User: The target is large ribosomal subunit protein bL9 from Marinicella, or possibly one domain of it: MQVILLDKVQNLGDLGDVVDVKSGFARNYLIPQKMAARASTENIKAFEAQKAELIAKAEESLAAAKARAEALKDVRIAISANASPEGHLYGSVGPREISEKLTDSGYPVDASEVIMGEGPLKEVGEFTVNLSLYADVETDVIVVVEAIEEDA

The starting design is a 72-residue minibinder: SSYEKMELQKFLHHGNPEVLISMIKSPEGRRDLREFMMEQLGIEPTEESIRRMDRIFDEVVEEYDEEERRRQ

This is the structural model for those sequences.
């Protein structure tokens, strides 16, 4: 099925692209969510009539995301956690802990924007963590996991 | 792999995660999303790669549902 994209769609294309997509996914997700429309002559004409507004919204979202990525680039945060003498955390540091620390440090970030494919951090150390802020807009931050100093 | 799971997490986040999670929970929706993701990521469909994607789907659904319970 050919569809015209009404917004930028991760892994698929940009606003205004005409792409081929399996009909099940288009009918059950893209079209009901108003992320795409069938690439008929009528719908292409309707897109052209709304194009300026759609582009303005997409440009605003993209610009906001790029500004966030630039502000976050190479930001370092430190998270204190309980660890064994060998440096293994008794718990872990995941997206929630990282997003909360970033937000408390003046960088509002939602936990869903923190991408940790290998799971939460389980050791003290310095880690590069990916943030995905908008489709195809990403940056890395540096998370330093430190052992809480305890009295002997 | 962690790459496939990260790409799915990004897709959910930049789309509508509530709707996409509901699709994964239904057999028809899961098949539709699996076929889409595997095609976009260039993954050849085999019995092994399909099972691996289904495990990733299960992990992501479980994590999403746990986060939703924490908000309640």
């Amino acid at each position: 099925m050919q569809v015209i994209l009404l917004d930028k769609v991760q892994n698929l294309g940009d606003l205004g692209d005409v792409v081929d997509v399996k009909s099940g996914f288009a009918r059950n997700y893209l079209i009901p969510q108003k992320m795409a429309a069938r690439a008929s002559t009528e719908n292409i004409k309707a897109f052209e009539a709304q194009k300026a507004e759609l582009i303005a919204k997409a440009e605003e979202s993209l610009a906001a995301a790029k500004a966030r990525a630039e502000a976050l680039k190479d930001v370092r945060i430190a998270i204190s956690a309980n660890a064994s003498p060998e440096g293994h955390l008794y718990g872990s540091v995941g997206p929630r802990e990282i997003s909360e620390k970033l937000t408390d440090s003046g960088y509002p970030v939602d936990a869903s924007e923190v991408i940790m494919g290998e799971g939460p951090l389980k050791e003290v150390g310095e880690f590069t963590v990916n943030l995905s802020l908008y489709a195809d807009v990403e940056t890395d931050v540096i998370v330093v996991v430190e052992a809480i100093e305890e009295d002997a | 792999s962690s790459y496939e799971k990260m790409e799915l997490q990004k897709f959910l986040h930049h789309g509508n995660p509530e709707v996409l999670i509901s699709m994964i929970k239904s057999p028809e929706g899961r098949r539709d999303l699996r076929e889409f993701m595997m095609e976009q990521l260039g993954i050849e469909p085999t019995e092994e790669s399909i099972r691996r994607m289904d495990r990733i789907f299960d992990e992501v659904v479980e994590e999403y549902d746990e986060e939703e319970r924490r908000r309640q």

Where does it sit?

Model: Its first three helices lie against a target surface that includes Gln10 to Leu12, Gly24 to Gln33, Ser112 to Glu118 and Ser132 to Glu138. Its fourth reaches target Arg96. All structures and outcomes here are model predictions, untested by experiment.

User: What does the binder substitution H14N do?

Model: Predicted binding is essentially unchanged. In helix 1, His14 hydrogen-bonds to target Ser132 and the Tyr134 backbone. Asn14 keeps the Ser132 bond and trades the other for one to target Gln10, perhaps an even exchange. The starting sequence remains the working design.

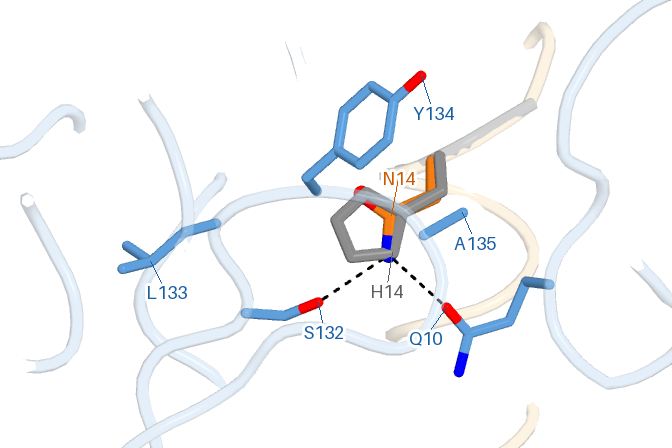
H14N near target Gln10, Ser132 and Tyr134, with the old side chain gray, the new one orange and target residues blue. Throughout, dashed lines are the polar contacts of just the one model drawn; the text follows the consensus of the predictions, so the two can differ.

User: How about K10E, Q40F and D65E together?

Model: They are predicted to diminish binding sharply, leaving no reliable pose. Lys10 in helix 1 forms a salt bridge with target Glu138, which a glutamate would repel. That is a plausible cause, though not isolated: Gln40 grazes the target and Asp65 has no steady contact, but both change too.

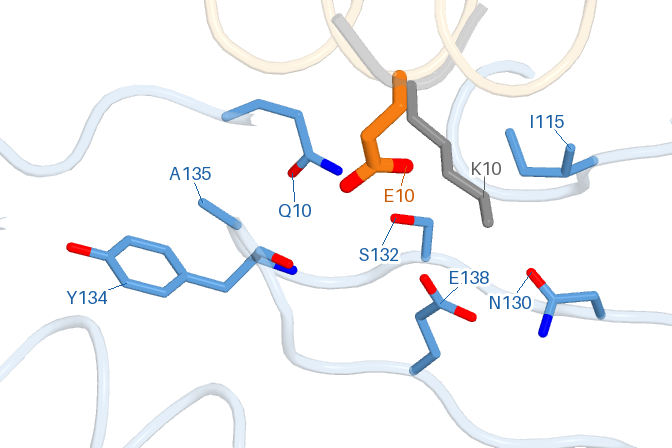
K10E, overlaid on the earlier pose, near target Ile115 and Glu138.

User: And F11L with E67D?

Model: The pair comes out far behind in the prediction, with no dependable placement. Phe11 in helix 1 rests against target Gln10, Phe25 and Tyr29, while Glu67 in helix 4 pairs with target Arg96. Both replacements are smaller and may reach less well, but their effects cannot be separated.

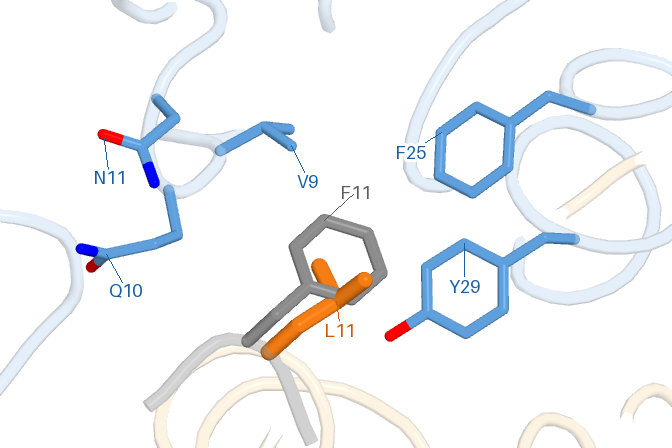
F11L beside target Gln10, Phe25 and Tyr29.

User: What if F11L comes with Q9E and E67K?

Model: This is computed to be very unfavorable, and the pose is again uncertain. Lys67 would put a positive charge by target Arg96, and Glu9 a negative one by target Ile115 and Met116. The shared F11L is not necessarily responsible, since both rounds also alter binder position 67.

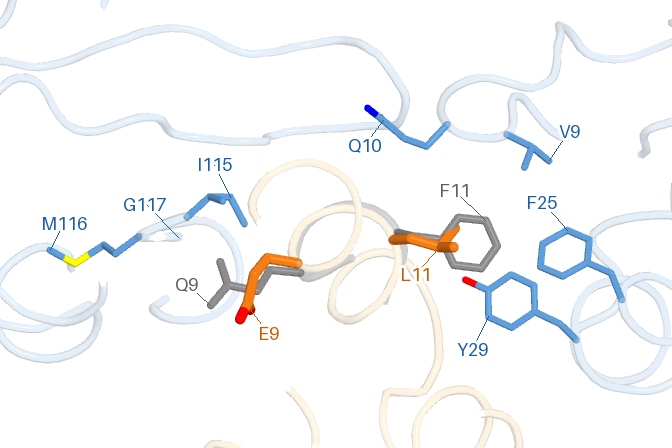
F11L and Q9E with target Phe25, Tyr29, Ile115 and Met116.

User: What about Q9M alone?

Model: Predicted binding is improved. Gln9 in helix 1 only brushes the target's Ile115 to Gly117 loop, whereas Met9 packs against Ile115 and Met116. A flexible, nonpolar side chain probably suits these hydrophobic neighbors better than an amide. Q9M enters the working design.

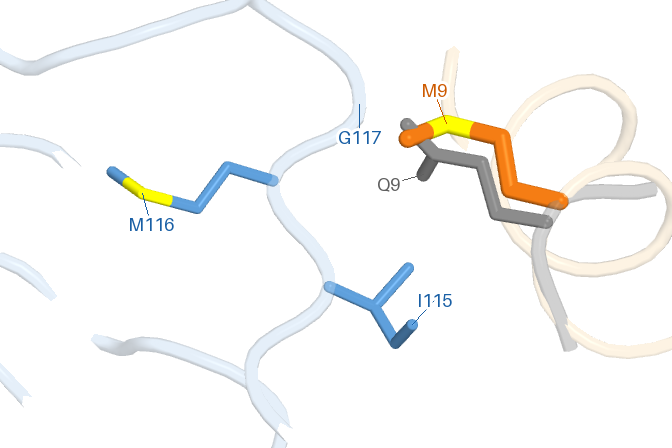
Q9M beside target Ile115, Met116 and Gly117.

User: How does D32S fare?

Model: It is predicted to be very harmful, and no convincing complex emerges. Asp32 in helix 3 lies against target Gly24 and hydrogen-bonds to target Asn28. Serine is polar too, but may lack the reach or charge to fill that role.

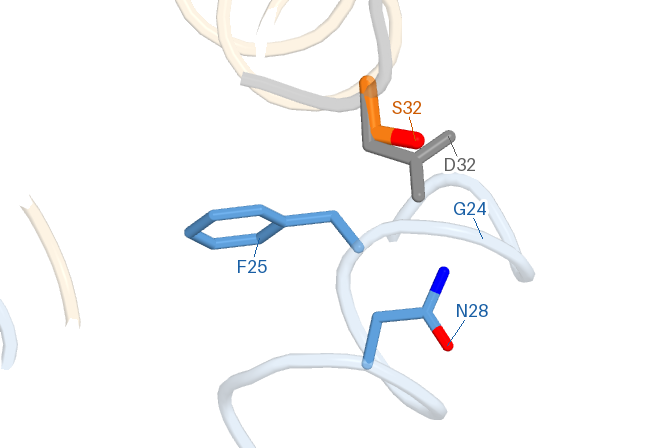
D32S, overlaid on the earlier pose, near target Gly24 and Asn28.

User: Suppose the round combines H14G, M23Y and M37F?

Model: Predicted binding is greatly reduced, without a trustworthy pose. Gly14 has no side chain to bond with target Ser132 and may loosen helix 1. Tyrosine adds bulk where Met23 in helix 2 meets target Phe25 and Tyr29, and Phe37 replaces a residue that only skims target Asn11. Any could contribute.

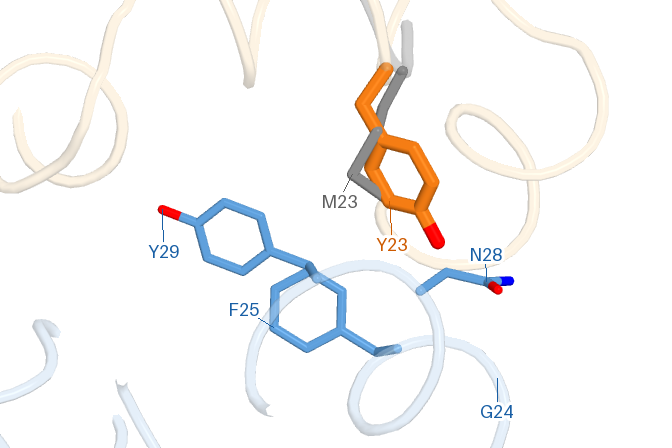
M23Y, overlaid on the earlier pose, near target Phe25 and Tyr29.

User: What happens with H14N plus E18P?

Model: Together they are predicted to boost binding, and both join the working design. Asn14 again bonds to target Gln10 and Ser132, while binder His13 gains a bond to the Ser132 backbone. Binder position 18 has no steady target contact before or after. Proline may stabilize the start of helix 2, but it is not tried alone, and H14N's earlier neutral result comes without Met9.

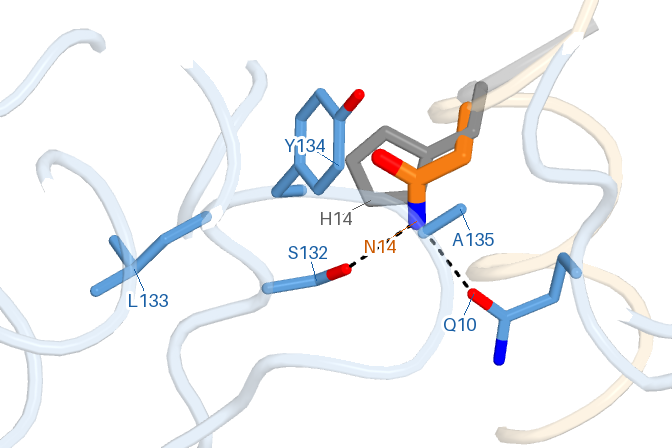
H14N among target Gln10, Ser132, Tyr134 and Ala135.

User: What does L33R do?

Model: It comes out far behind in the prediction, with the binder's placement unresolved. Leu33 in helix 3 sits against target Phe25. Arginine probably forces a long, charged side chain into a spot suited to a nonpolar one.

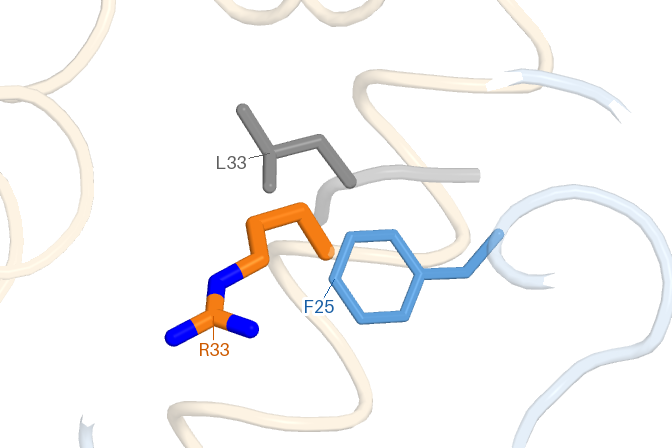
L33R beside target Phe25.

User: And D32F?

Model: That is computed to be highly unfavorable and yields no credible pose. A phenyl ring cannot reproduce Asp32's hydrogen bond to target Asn28 and may crowd target Gly24. With both serine and phenylalanine faring badly, the aspartate's particular size and chemistry appear to matter.

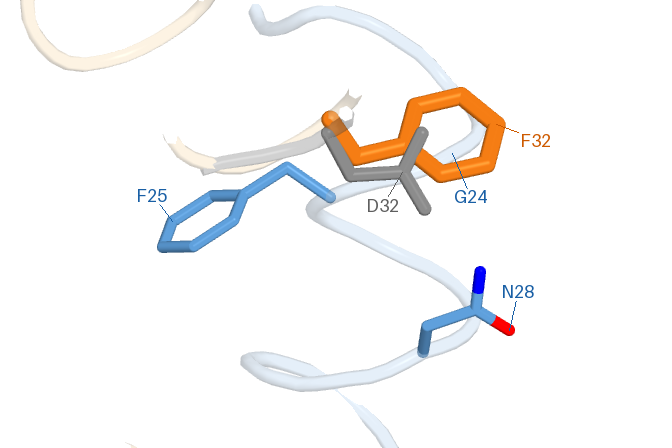
D32F, overlaid on the earlier pose, near target Gly24, Phe25 and Asn28.

User: How about K5R with F36M?

Model: The combination is predicted to diminish binding substantially. In helix 1, Arg5 preserves Lys5's bond to the backbone of target Gly117. In helix 3, Met36 keeps Phe36's contact with target Phe25 but loses Leu12. Binder Phe11 and Met23 also lose contact with target Tyr29 and Phe25, respectively. Looser hydrophobic packing seems the likelier cause, though neither substitution is isolated.

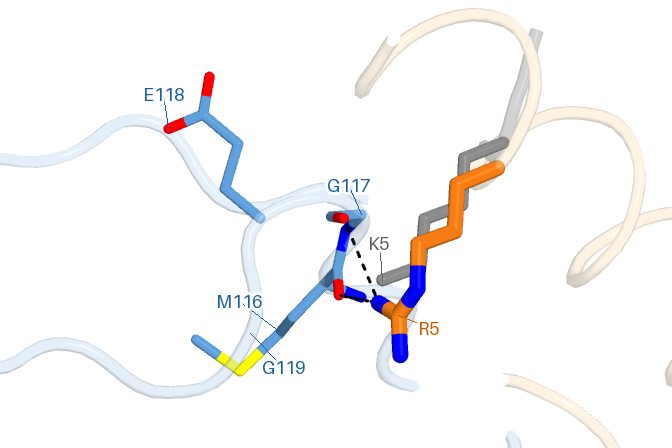
K5R near target Met116, Gly117 and Glu118.

User: What about E7I and L20I?

Model: Predicted binding is severely reduced, and the model settles on no firm pose. Isoleucine cannot replace the hydrogen bond from Glu7 in helix 1 to target Asn11, although it removes a like charge near target Glu138. In helix 2, its earlier branching could disturb the fit Leu20 has with target Tyr29.

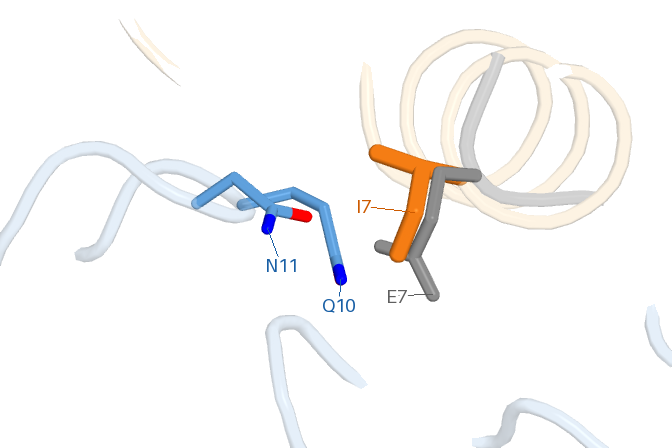
E7I beside target Gln10 and Asn11.

User: What does G15N do?

Model: It is predicted to be strongly harmful, leaving the pose in doubt. Gly15, in the loop after helix 1, hardly meets target Tyr29 and Met35, so contacts explain little. The turn may need glycine's backbone freedom or lack room for a side chain.

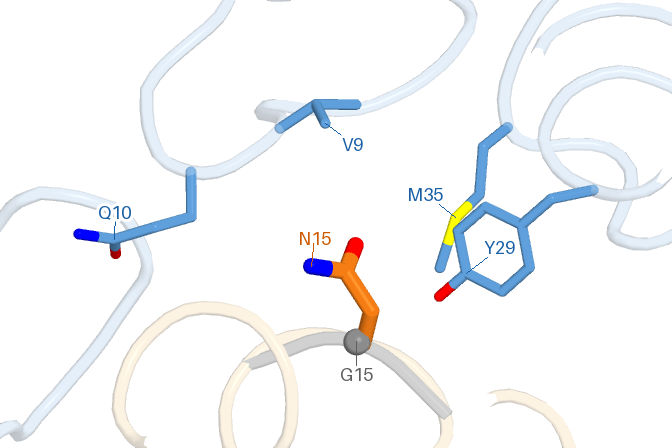
G15N, overlaid on the earlier pose, near target Tyr29 and Met35.

User: And H13M?

Model: This falls far behind in the prediction. His13 in helix 1 bonds to the backbones of target Ser112 and Ser132 and lies against Glu113. Met13 makes no steady contact, and binder Glu67 loses its salt bridge to target Arg96. The site probably needs a hydrogen-bond donor, which methionine's side chain lacks.

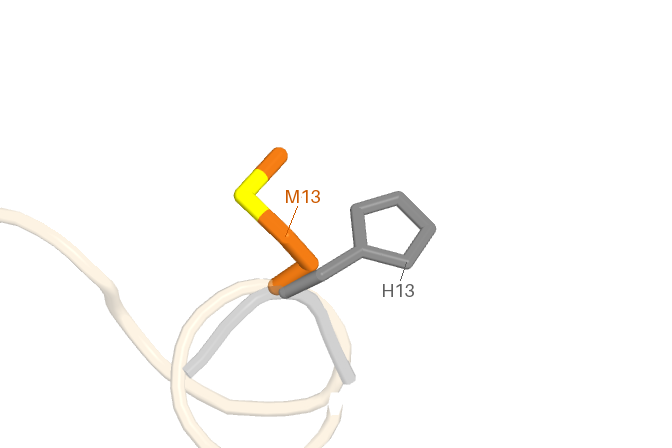
H13M, with the old binder overlaid on the new pose and no target residue close enough to draw.

User: How do K5E, F36N and L41M fare?

Model: They are computed to be very unfavorable, with no well-defined complex. Glu5 cannot donate Lys5's bond to the target Gly117 backbone, and Asn36 puts a small polar group where a ring meets target Leu12 and Phe25. Leu41 in helix 3 is only marginally in contact, so the other two are likelier causes.

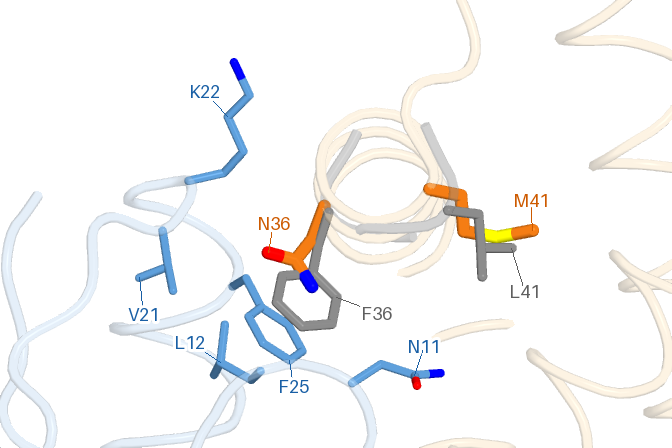
F36N and L41M near target Asn11, Leu12 and Phe25.

User: What about K10A, L20N and E67R?

Model: Predicted binding is much reduced, and no pose is convincing. Ala10 cannot form the salt bridge to target Glu138, Asn20 offers less nonpolar surface to target Tyr29, and Arg67 would repel target Arg96. Their individual shares are unknown.

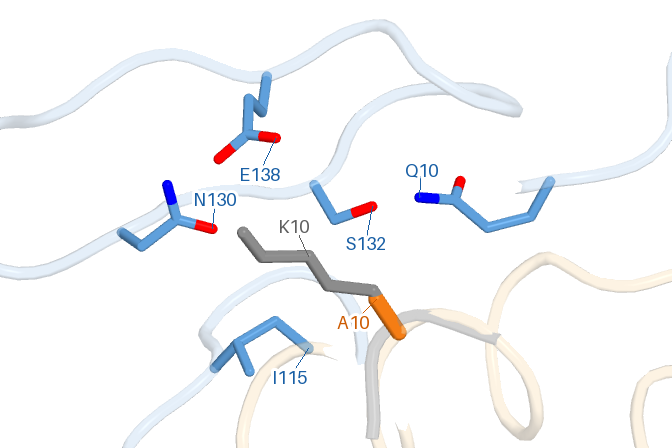
K10A, overlaid on the earlier pose, near target Ile115 and Glu138.

User: And L33R with F36Y?

Model: The pair is predicted to be very harmful, again without a reliable pose. Tyr36 would add a hydroxyl near target Leu12 and Phe25. Since L33R alone already does comparable damage, this round says little about the tyrosine.

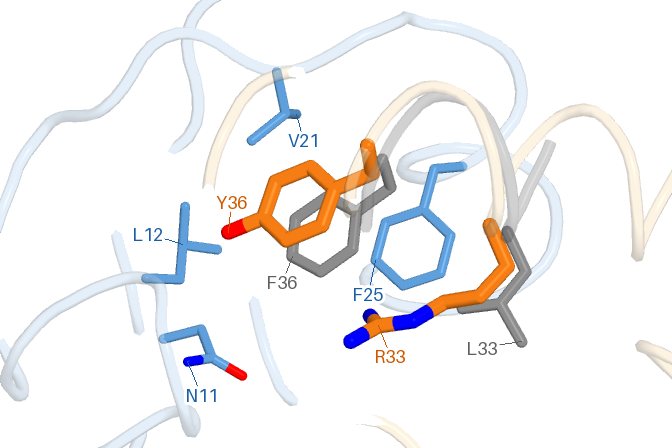
F36Y and L33R, overlaid on the earlier pose, near target Leu12 and Phe25.

User: What happens with F11L, H13K and L33V?

Model: The trio is predicted to be helpful and is carried into the working design. Lys13 lies along target Ser112 and Glu113 and bonds to the backbones of target Ser132 and Leu133, so it supplies a donor, unlike methionine. Val33 keeps the nonpolar contact with target Phe25. Leu11 gives up the ring's packing and only grazes target Gln10, while binder Phe36 picks up target Val21.

No one substitution can take the credit. Still, Phe11 is evidently dispensable in this setting, which shifts suspicion in the earlier F11L rounds toward the accompanying changes.

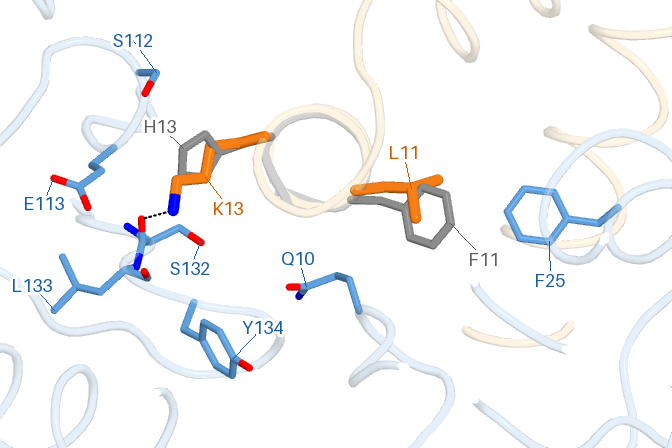
H13K and F11L with target Gln10, Phe25, Ser112, Glu113, Ser132 and Leu133.

User: Which design is best overall, and what does this target want?

Model: The best carries Q9M, F11L, H13K, H14N, E18P and L33V. It comes out far ahead of the start in the prediction, with a confidently modelled interface: SSYEKMELMKLLKNGNPPVLISMIKSPEGRRDVREFMMEQLGIEPTEESIRRMDRIFDEVVEEYDEEERRRQ

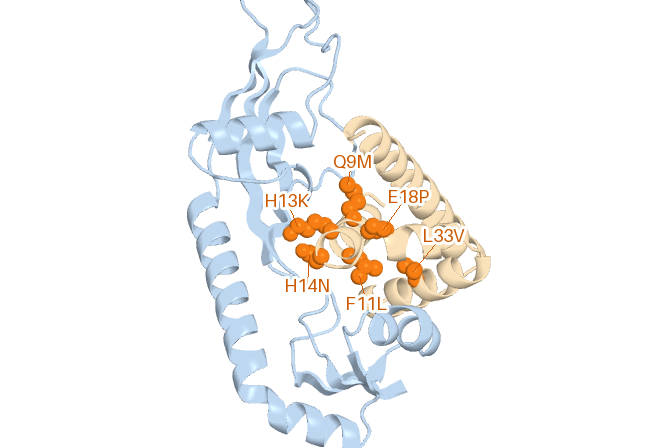
The final complex, with the target pale blue, the binder pale orange and side chains that differ from the start as orange spheres.

In binder helix 1, the predictions favor methionine at 9 against target Ile115 and Met116, and hydrogen-bonding side chains at 13 and 14, such as lysine and asparagine, around target Ser132. They also favor keeping Gly15 in the following loop and Asp32 opposite target Asn28.

Nonpolar binder residues cover the target's hydrophobic patch: Val19, Leu20 and Met23 on Tyr29, valine or leucine at 33 on Phe25, and Phe36 on Leu12, Val21 and Phe25. Binder Lys10 and Glu67 complement target Glu138 and Arg96. These charges, like binder positions 20, 23 and 36, change only in combinations, so the case for keeping them is less direct.

The clearest things to avoid in the binder, according to the predictions, are methionine at 13, asparagine at 15, serine or phenylalanine at 32 and arginine at 33. Reversing either salt-bridge charge also looks risky.